User: The target is a SiaC family regulatory phosphoprotein domain-containing protein from Reichenbachiella.

Target sequence: MERKKKSPHVTTLLYKERISKKSKLKIYPSRITPYVLIDPEKELFLMKGKSSPEDTVKFYNLIFLGLKHYPLTGKNRLSVHLSLTYFNSSSAKCLFDLMKIFKQIKAYGLEVKVSWYYEVDDEDMLEAGEDYSAISGIPFHFVELDIIGKAAVL

Starting binder sequence: MKVTKEELEKMFKRLGRIELLLEEFKRDMEKSGGKNKKEDEETLKEFIEYLKNFIERVEKAKKKVN

Model: All structures and outcomes here are computed predictions, untested by experiment.

User: What happens to binding if the binder takes Arg17 to Glu, Ile18 to Leu and Glu24 to Arg?

Model: Predicted binding drops sharply, and the variant has no reliable placement. In the starting design, these first-helix residues meet the target: Arg17 at Ala128 and Asp131, Ile18 at Asp131, and Glu24 at Lys93 and Phe96. The charge reversals may cause repulsion, but no substitution can be blamed individually.

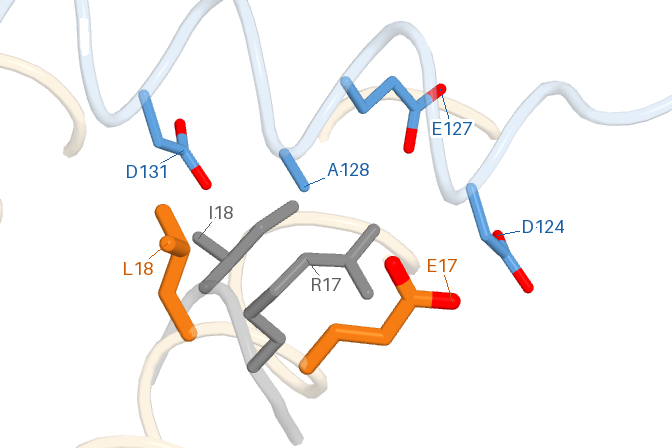
Arg17 to Glu and Ile18 to Leu near target Glu127, Ala128 and Asp131, with old side chains gray, new ones orange and target residues blue. In every panel, a dashed line is a polar contact in that particular model; only those that persist from model to model count as bonds in the text.

User: Are Arg14 to Asn, Phe25 to Met and Tyr50 to Arg likely to hurt the interaction?

Model: Yes, the predicted harm is large, and the binding geometry becomes uncertain. The variant replaces Arg14's salt bridges to target Glu130 and Asp131, Phe25's ring against target Phe96 and Ile135, and the second helix's Tyr50, which hydrogen-bonds to the same acidic pair. Any of these could matter.

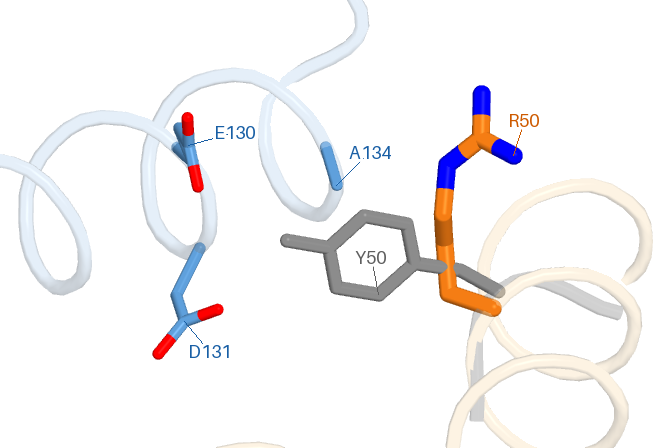
Tyr50 to Arg, overlaid on the earlier pose, with target Glu130, Asp131 and Ala134.

User: Can the Phe25 to Lys variant out-bind the current lead?

Model: No, it roughly ties in the predictions, so the starting design stays. Lysine still rests against target Phe96 and Ile135, probably using its hydrocarbon stem. Binder Leu20 gains contact with target Ala92 and Lys93, while binder Glu24 comes unfavorably near target Asp97.

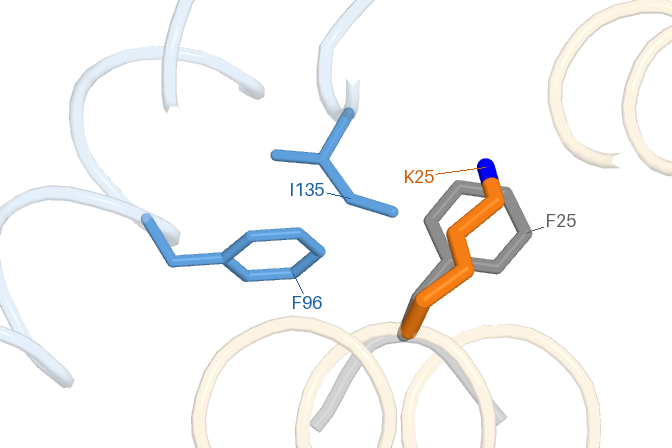
Phe25 to Lys beside target Phe96 and Ile135.

User: Which way does binding move with Phe12 to Leu, Arg17 to Phe and Glu24 to Trp?

Model: Upward: the predicted gain is large, and this variant becomes the current lead. Phe17 trades a salt bridge for packing against target Asp131 and Tyr132. Trp24 keeps the contacts with target Lys93 and Phe96 and adds Ala92. Position 12 has no consistent target contact either way. The rings plausibly bury more nonpolar surface, though the credit cannot be divided.

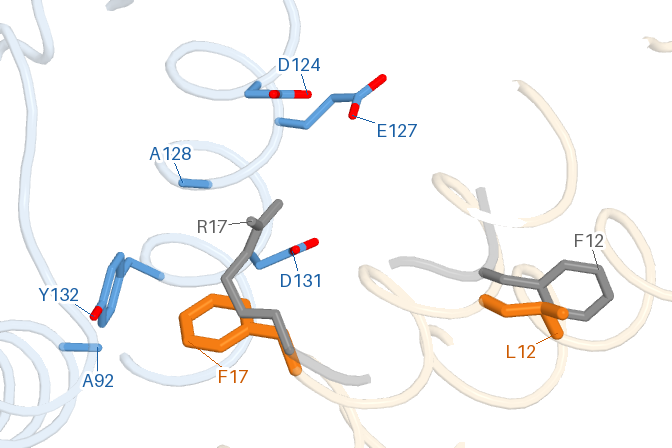
Arg17 to Phe and Phe12 to Leu, with target residues including Ala128, Asp131 and Tyr132.

User: Is the Phe25 to Glu variant a stronger binder than the current lead?

Model: No, it is predicted to be far weaker, with no dependable pose. Phe25 covers target Phe96 and Ile135. Lysine manages that in the starting design, but glutamate has a shorter stem and may bring its negative charge too close to this greasy patch.

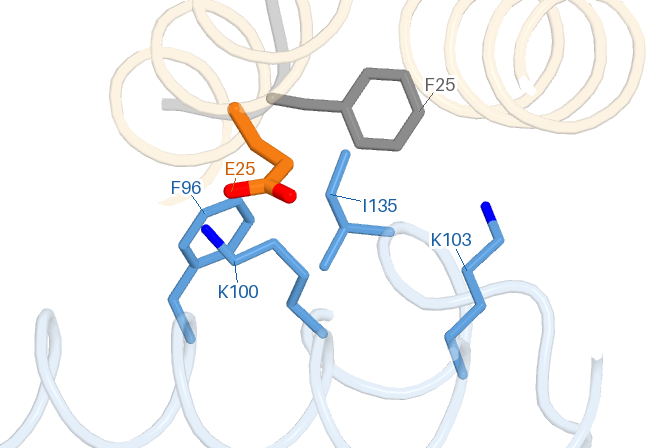
Phe25 to Glu, overlaid on the earlier pose, with target Phe96, Lys100, Lys103 and Ile135.

User: Will the target be bound less tightly after Arg14 to Tyr?

Model: Yes, much less tightly in the predictions, which no longer settle on a placement. The current lead's Arg14 forms salt bridges with target Glu127, Glu130 and Asp131. Neutral tyrosine presumably cannot satisfy that acidic cluster.

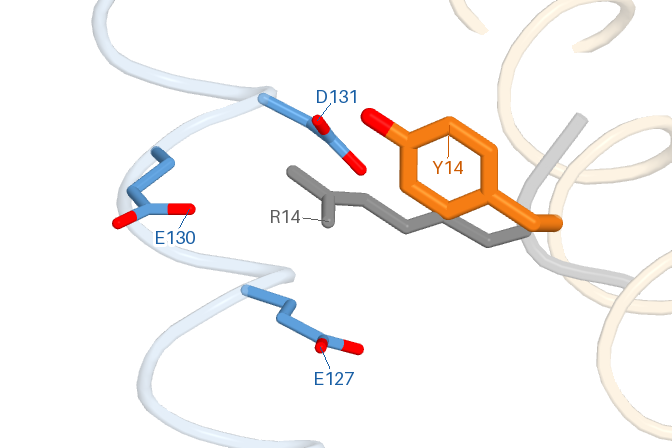
Arg14 to Tyr, overlaid on the earlier pose, with target Glu127, Glu130 and Asp131.

User: What happens to binding with Lys10 to Arg, Phe17 to Trp and Phe47 to Leu?

Model: Predicted binding falls steeply, leaving the pose uncertain. In the current lead, Lys10 pairs with target Glu123 and Asp124, Phe17 lies against target Asp131 and Tyr132, and Phe47 covers target Ala134 and Ile135. Charge is preserved, so altered shape is a likely cause, though where is unclear.

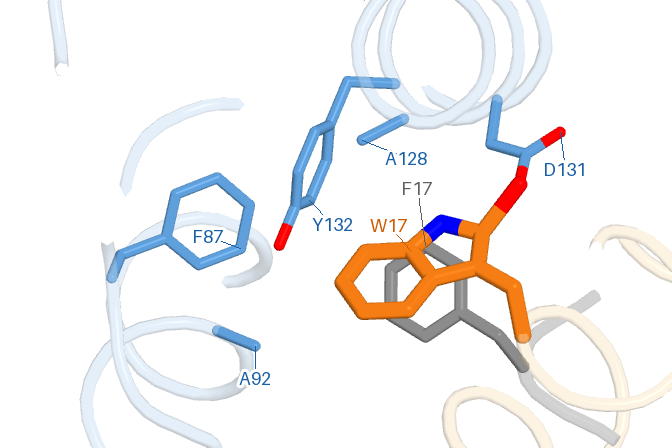
Phe17 to Trp among target residues including Ala128, Asp131 and Tyr132.

User: Is Ile18 to Leu alone likely to hurt the interaction?

Model: Yes, it is predicted to hurt badly. Leucine still touches target Asp131, but the binder shifts. Its Phe17 and Leu21 leave that aspartate, and Leu21 also loses target Ile135. New contacts, such as binder Phe47 with target Phe96, apparently fail to compensate. Moving the side chain's branch point may spoil a close fit.

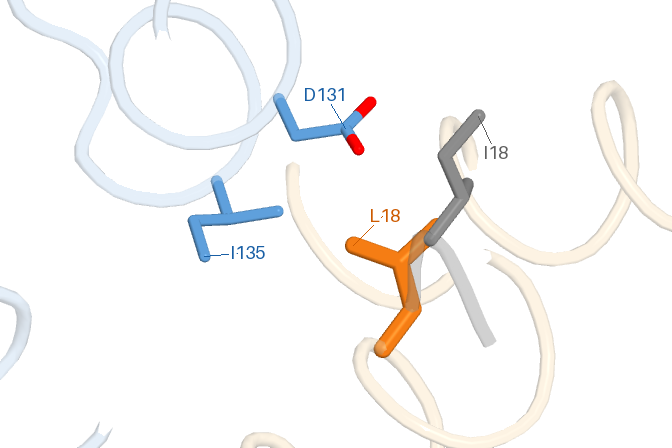
Ile18 to Leu beside target Asp131 and Ile135.

User: Can a variant with Phe17 to Val, Glu39 to Met and Tyr50 to Asn out-bind the current lead?

Model: No, it is predicted to fall far short and cannot be placed reliably. Smaller side chains replace the rings that meet target Asp131, Tyr132 and Ala134, and position 39 loses its negative charge beside target Lys103. Lost packing is plausible, but the effects are inseparable.

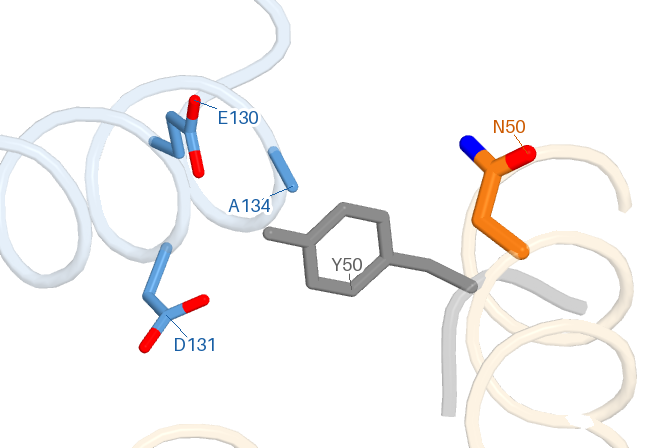
Tyr50 to Asn, overlaid on the earlier pose, with target Glu130, Asp131 and Ala134.

User: Which way does binding move with Leu21 to Met?

Model: Downward: predicted binding deteriorates greatly, with no clear pose. Leu21 nestles against target Asp131, Tyr132 and Ile135. Methionine is also hydrophobic, so this central site probably depends on leucine's compact, branched shape.

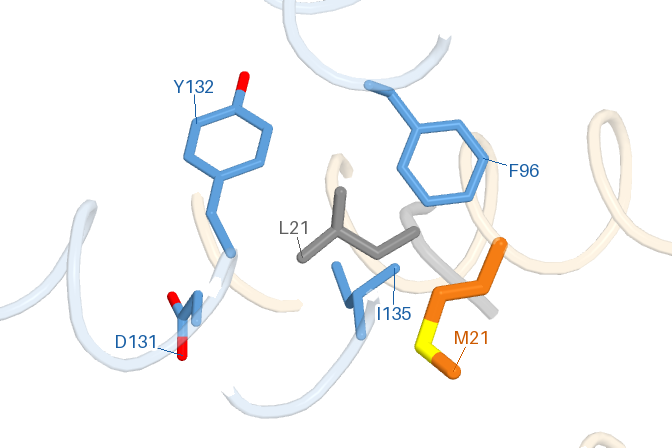
Leu21 to Met among target Phe96, Asp131, Tyr132 and Ile135.

User: Is the Leu22 to Phe variant a stronger binder?

Model: No, it is predicted to be about equivalent, and the current lead stays. Both side chains only graze target Ile135, so the extra bulk seems to add little to the interface.

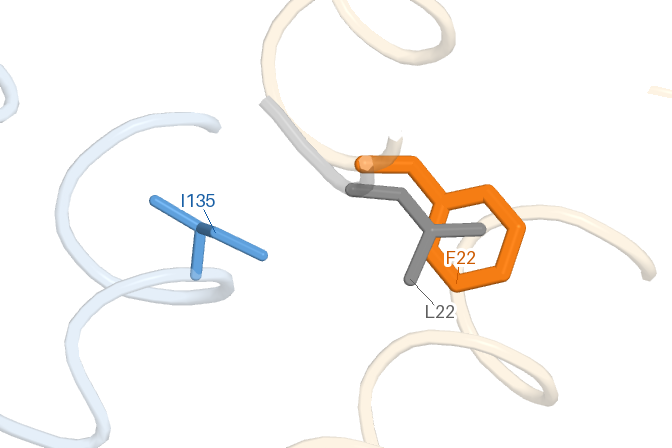
Leu22 to Phe near target Ile135.

User: Will the target be bound less tightly after Trp24 to Leu?

Model: Yes, predicted binding is weaker. Leucine keeps target Lys93 and Phe96 but no longer reaches Ala92, although binder Phe17 picks up target Ala128. This suggests that tryptophan's broad ring is useful for spanning the patch.

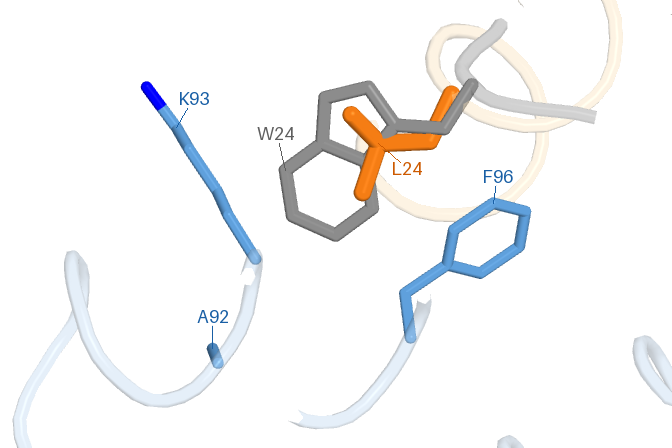
Trp24 to Leu against target Ala92, Lys93 and Phe96.

User: What happens to binding with Asp28 to Ser?

Model: Predicted binding decreases. Asp28 sits near the like-charged target Asp97 but forms a salt bridge with target Lys100. Serine removes both interactions and only brushes Asp97. The binder shifts, and its Trp24 loses target Ala92. The bridge seems to be worth more than the repulsion costs.

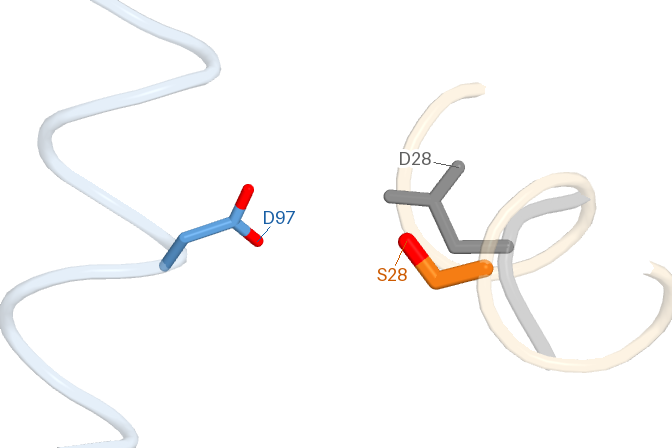
Asp28 to Ser near target Asp97, with the old binder overlaid on the new pose.

User: Are Phe17 to Met, Leu21 to Thr and Phe47 to Tyr likely to hurt the interaction?

Model: Yes, severely in the predictions, and the pose is unresolved. These positions cover the target from Asp131 to Ile135. Losing a ring at 17 and adding hydroxyls at 21 and 47 could each weaken that packing.

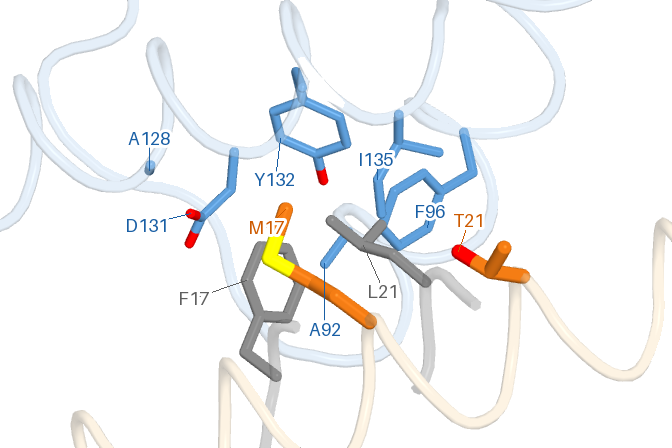
Phe17 to Met and Leu21 to Thr, with target residues including Asp131, Tyr132 and Ile135.

User: Can a variant with Phe17 to Tyr, Leu22 to Phe and Glu39 to Gln out-bind the current lead?

Model: No, its predicted binding is far poorer, with no trustworthy placement. Phe22 is tolerated alone, so suspicion falls on the new hydroxyl near target Asp131 and Tyr132, or the lost charge beside target Lys103.

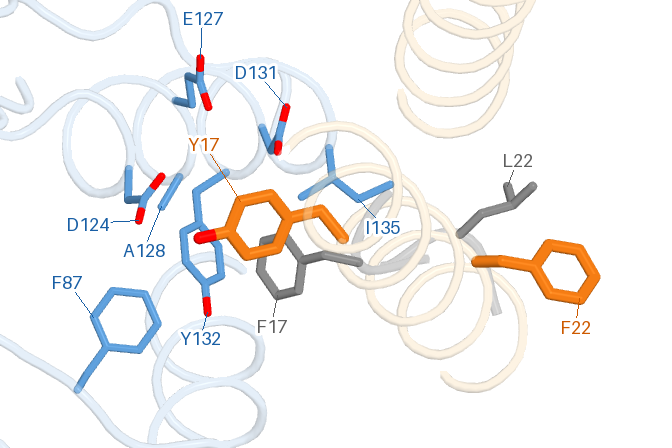
Phe17 to Tyr and Leu22 to Phe, overlaid on the earlier pose, with target residues including Asp131, Tyr132 and Ile135.

User: Which way does binding move with Arg14 to Leu, Phe25 to Ile and Asp40 to Glu?

Model: Sharply downward in the predictions, with the pose in doubt. Leucine cannot form Arg14's salt bridges, which may be enough, judging by the tyrosine variant. The smaller side chain against target Phe96 and Ile135 could contribute, while Asp40 only skims target Lys103 in the current lead.

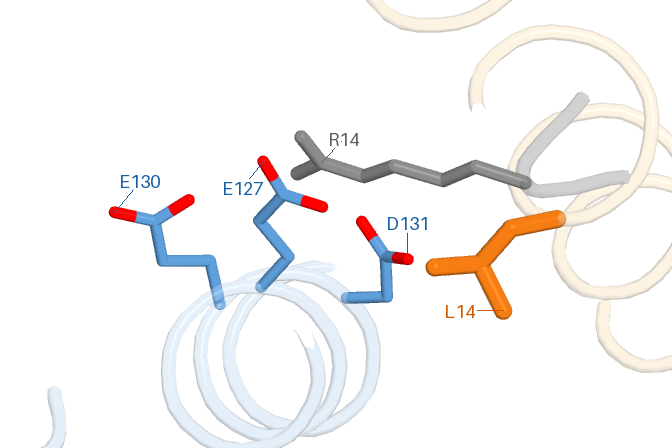
Arg14 to Leu, overlaid on the earlier pose, with target Glu127, Glu130 and Asp131.

User: Is the Leu21 to Tyr variant a stronger binder?

Model: No, it is predicted to be weaker. Tyrosine keeps target Ile135 but exchanges Asp131 and Tyr132 for Phe96. The binder moves, breaking the bridge from its Arg14 to target Glu130. The ring is probably too bulky for leucine's place.

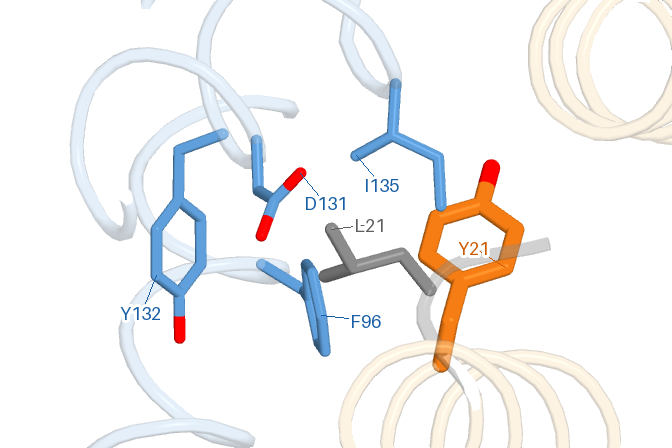
Leu21 to Tyr among target Phe96, Asp131, Tyr132 and Ile135.

User: Will the target be bound less tightly after Tyr50 to Arg alone?

Model: Yes, far less tightly in the predictions. Arginine replaces tyrosine's hydrogen bond and packing at target Asp131 with salt bridges to Glu130 and Asp131. However, binder Arg14 loses its bridge to target Glu130, and binder Thr43 its hydrogen bond to target Lys103. The arginines may compete for the same acidic partners.

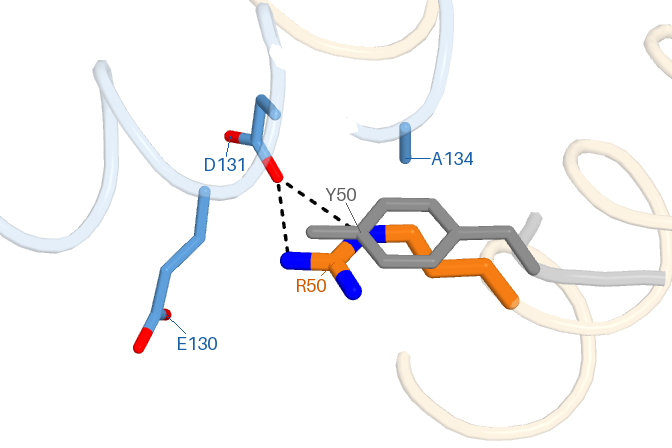
Tyr50 to Arg beside target Glu130, Asp131 and Ala134.

User: What happens to binding with Ile18 to Met?

Model: Predicted binding increases, making this variant the current lead. Methionine lies against target Asp131 just as isoleucine does, so the contacts don't explain the gain. Its flexible, unbranched chain may fit where leucine's fork does not.

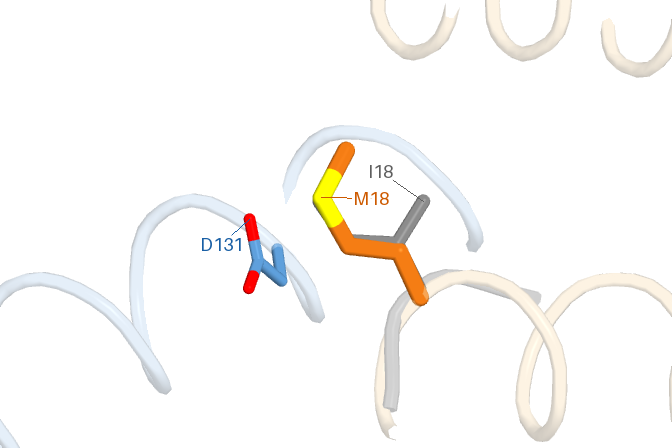
Ile18 to Met beside target Asp131.

User: Which design is best overall, and what does this target want from a binder?

Model: The best carries Phe12 to Leu, Arg17 to Phe, Ile18 to Met and Glu24 to Trp. It is predicted to bind far better than the starting design, with a confidently modelled interface.

Final binder sequence: MKVTKEELEKMLKRLGFMELLLEWFKRDMEKSGGKNKKEDEETLKEFIEYLKNFIERVEKAKKKVN

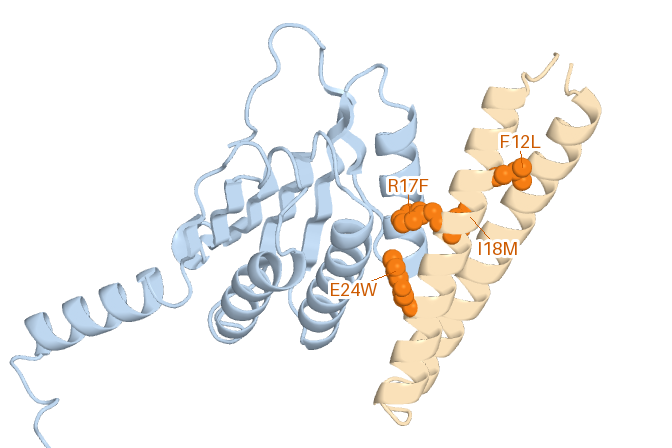
The final complex, with the target pale blue, the binder pale orange and side chains that differ from the start as orange spheres.

The predictions favor a closely fitted nonpolar center on the binder's first helix: Met18 and Leu21 against target Asp131, with Leu21 reaching Tyr132 and Ile135, and a broad Trp24 across target Ala92, Lys93 and Phe96. Position 25 needs hydrocarbon against target Phe96 and Ile135, which phenylalanine supplies. Phe17 and Phe47 extend the packing, though neither is varied alone.

Around that center, they favor positive Arg14 at target Glu127, Glu130 and Asp131, negative Asp28 at target Lys100, and Tyr50 hydrogen-bonded to target Asp131. Binder Lys10 also pairs with target Asp124, and binder Glu39, Asp40 and Thr43 meet target Lys103.

They disfavor removing the charge at 14 or 28, shrinking 24, and placing glutamate at 25 or arginine at 50. Even mild-looking substitutions, such as leucine at 18 or methionine at 21, carry a large predicted cost, so shape appears to matter as much as chemical class.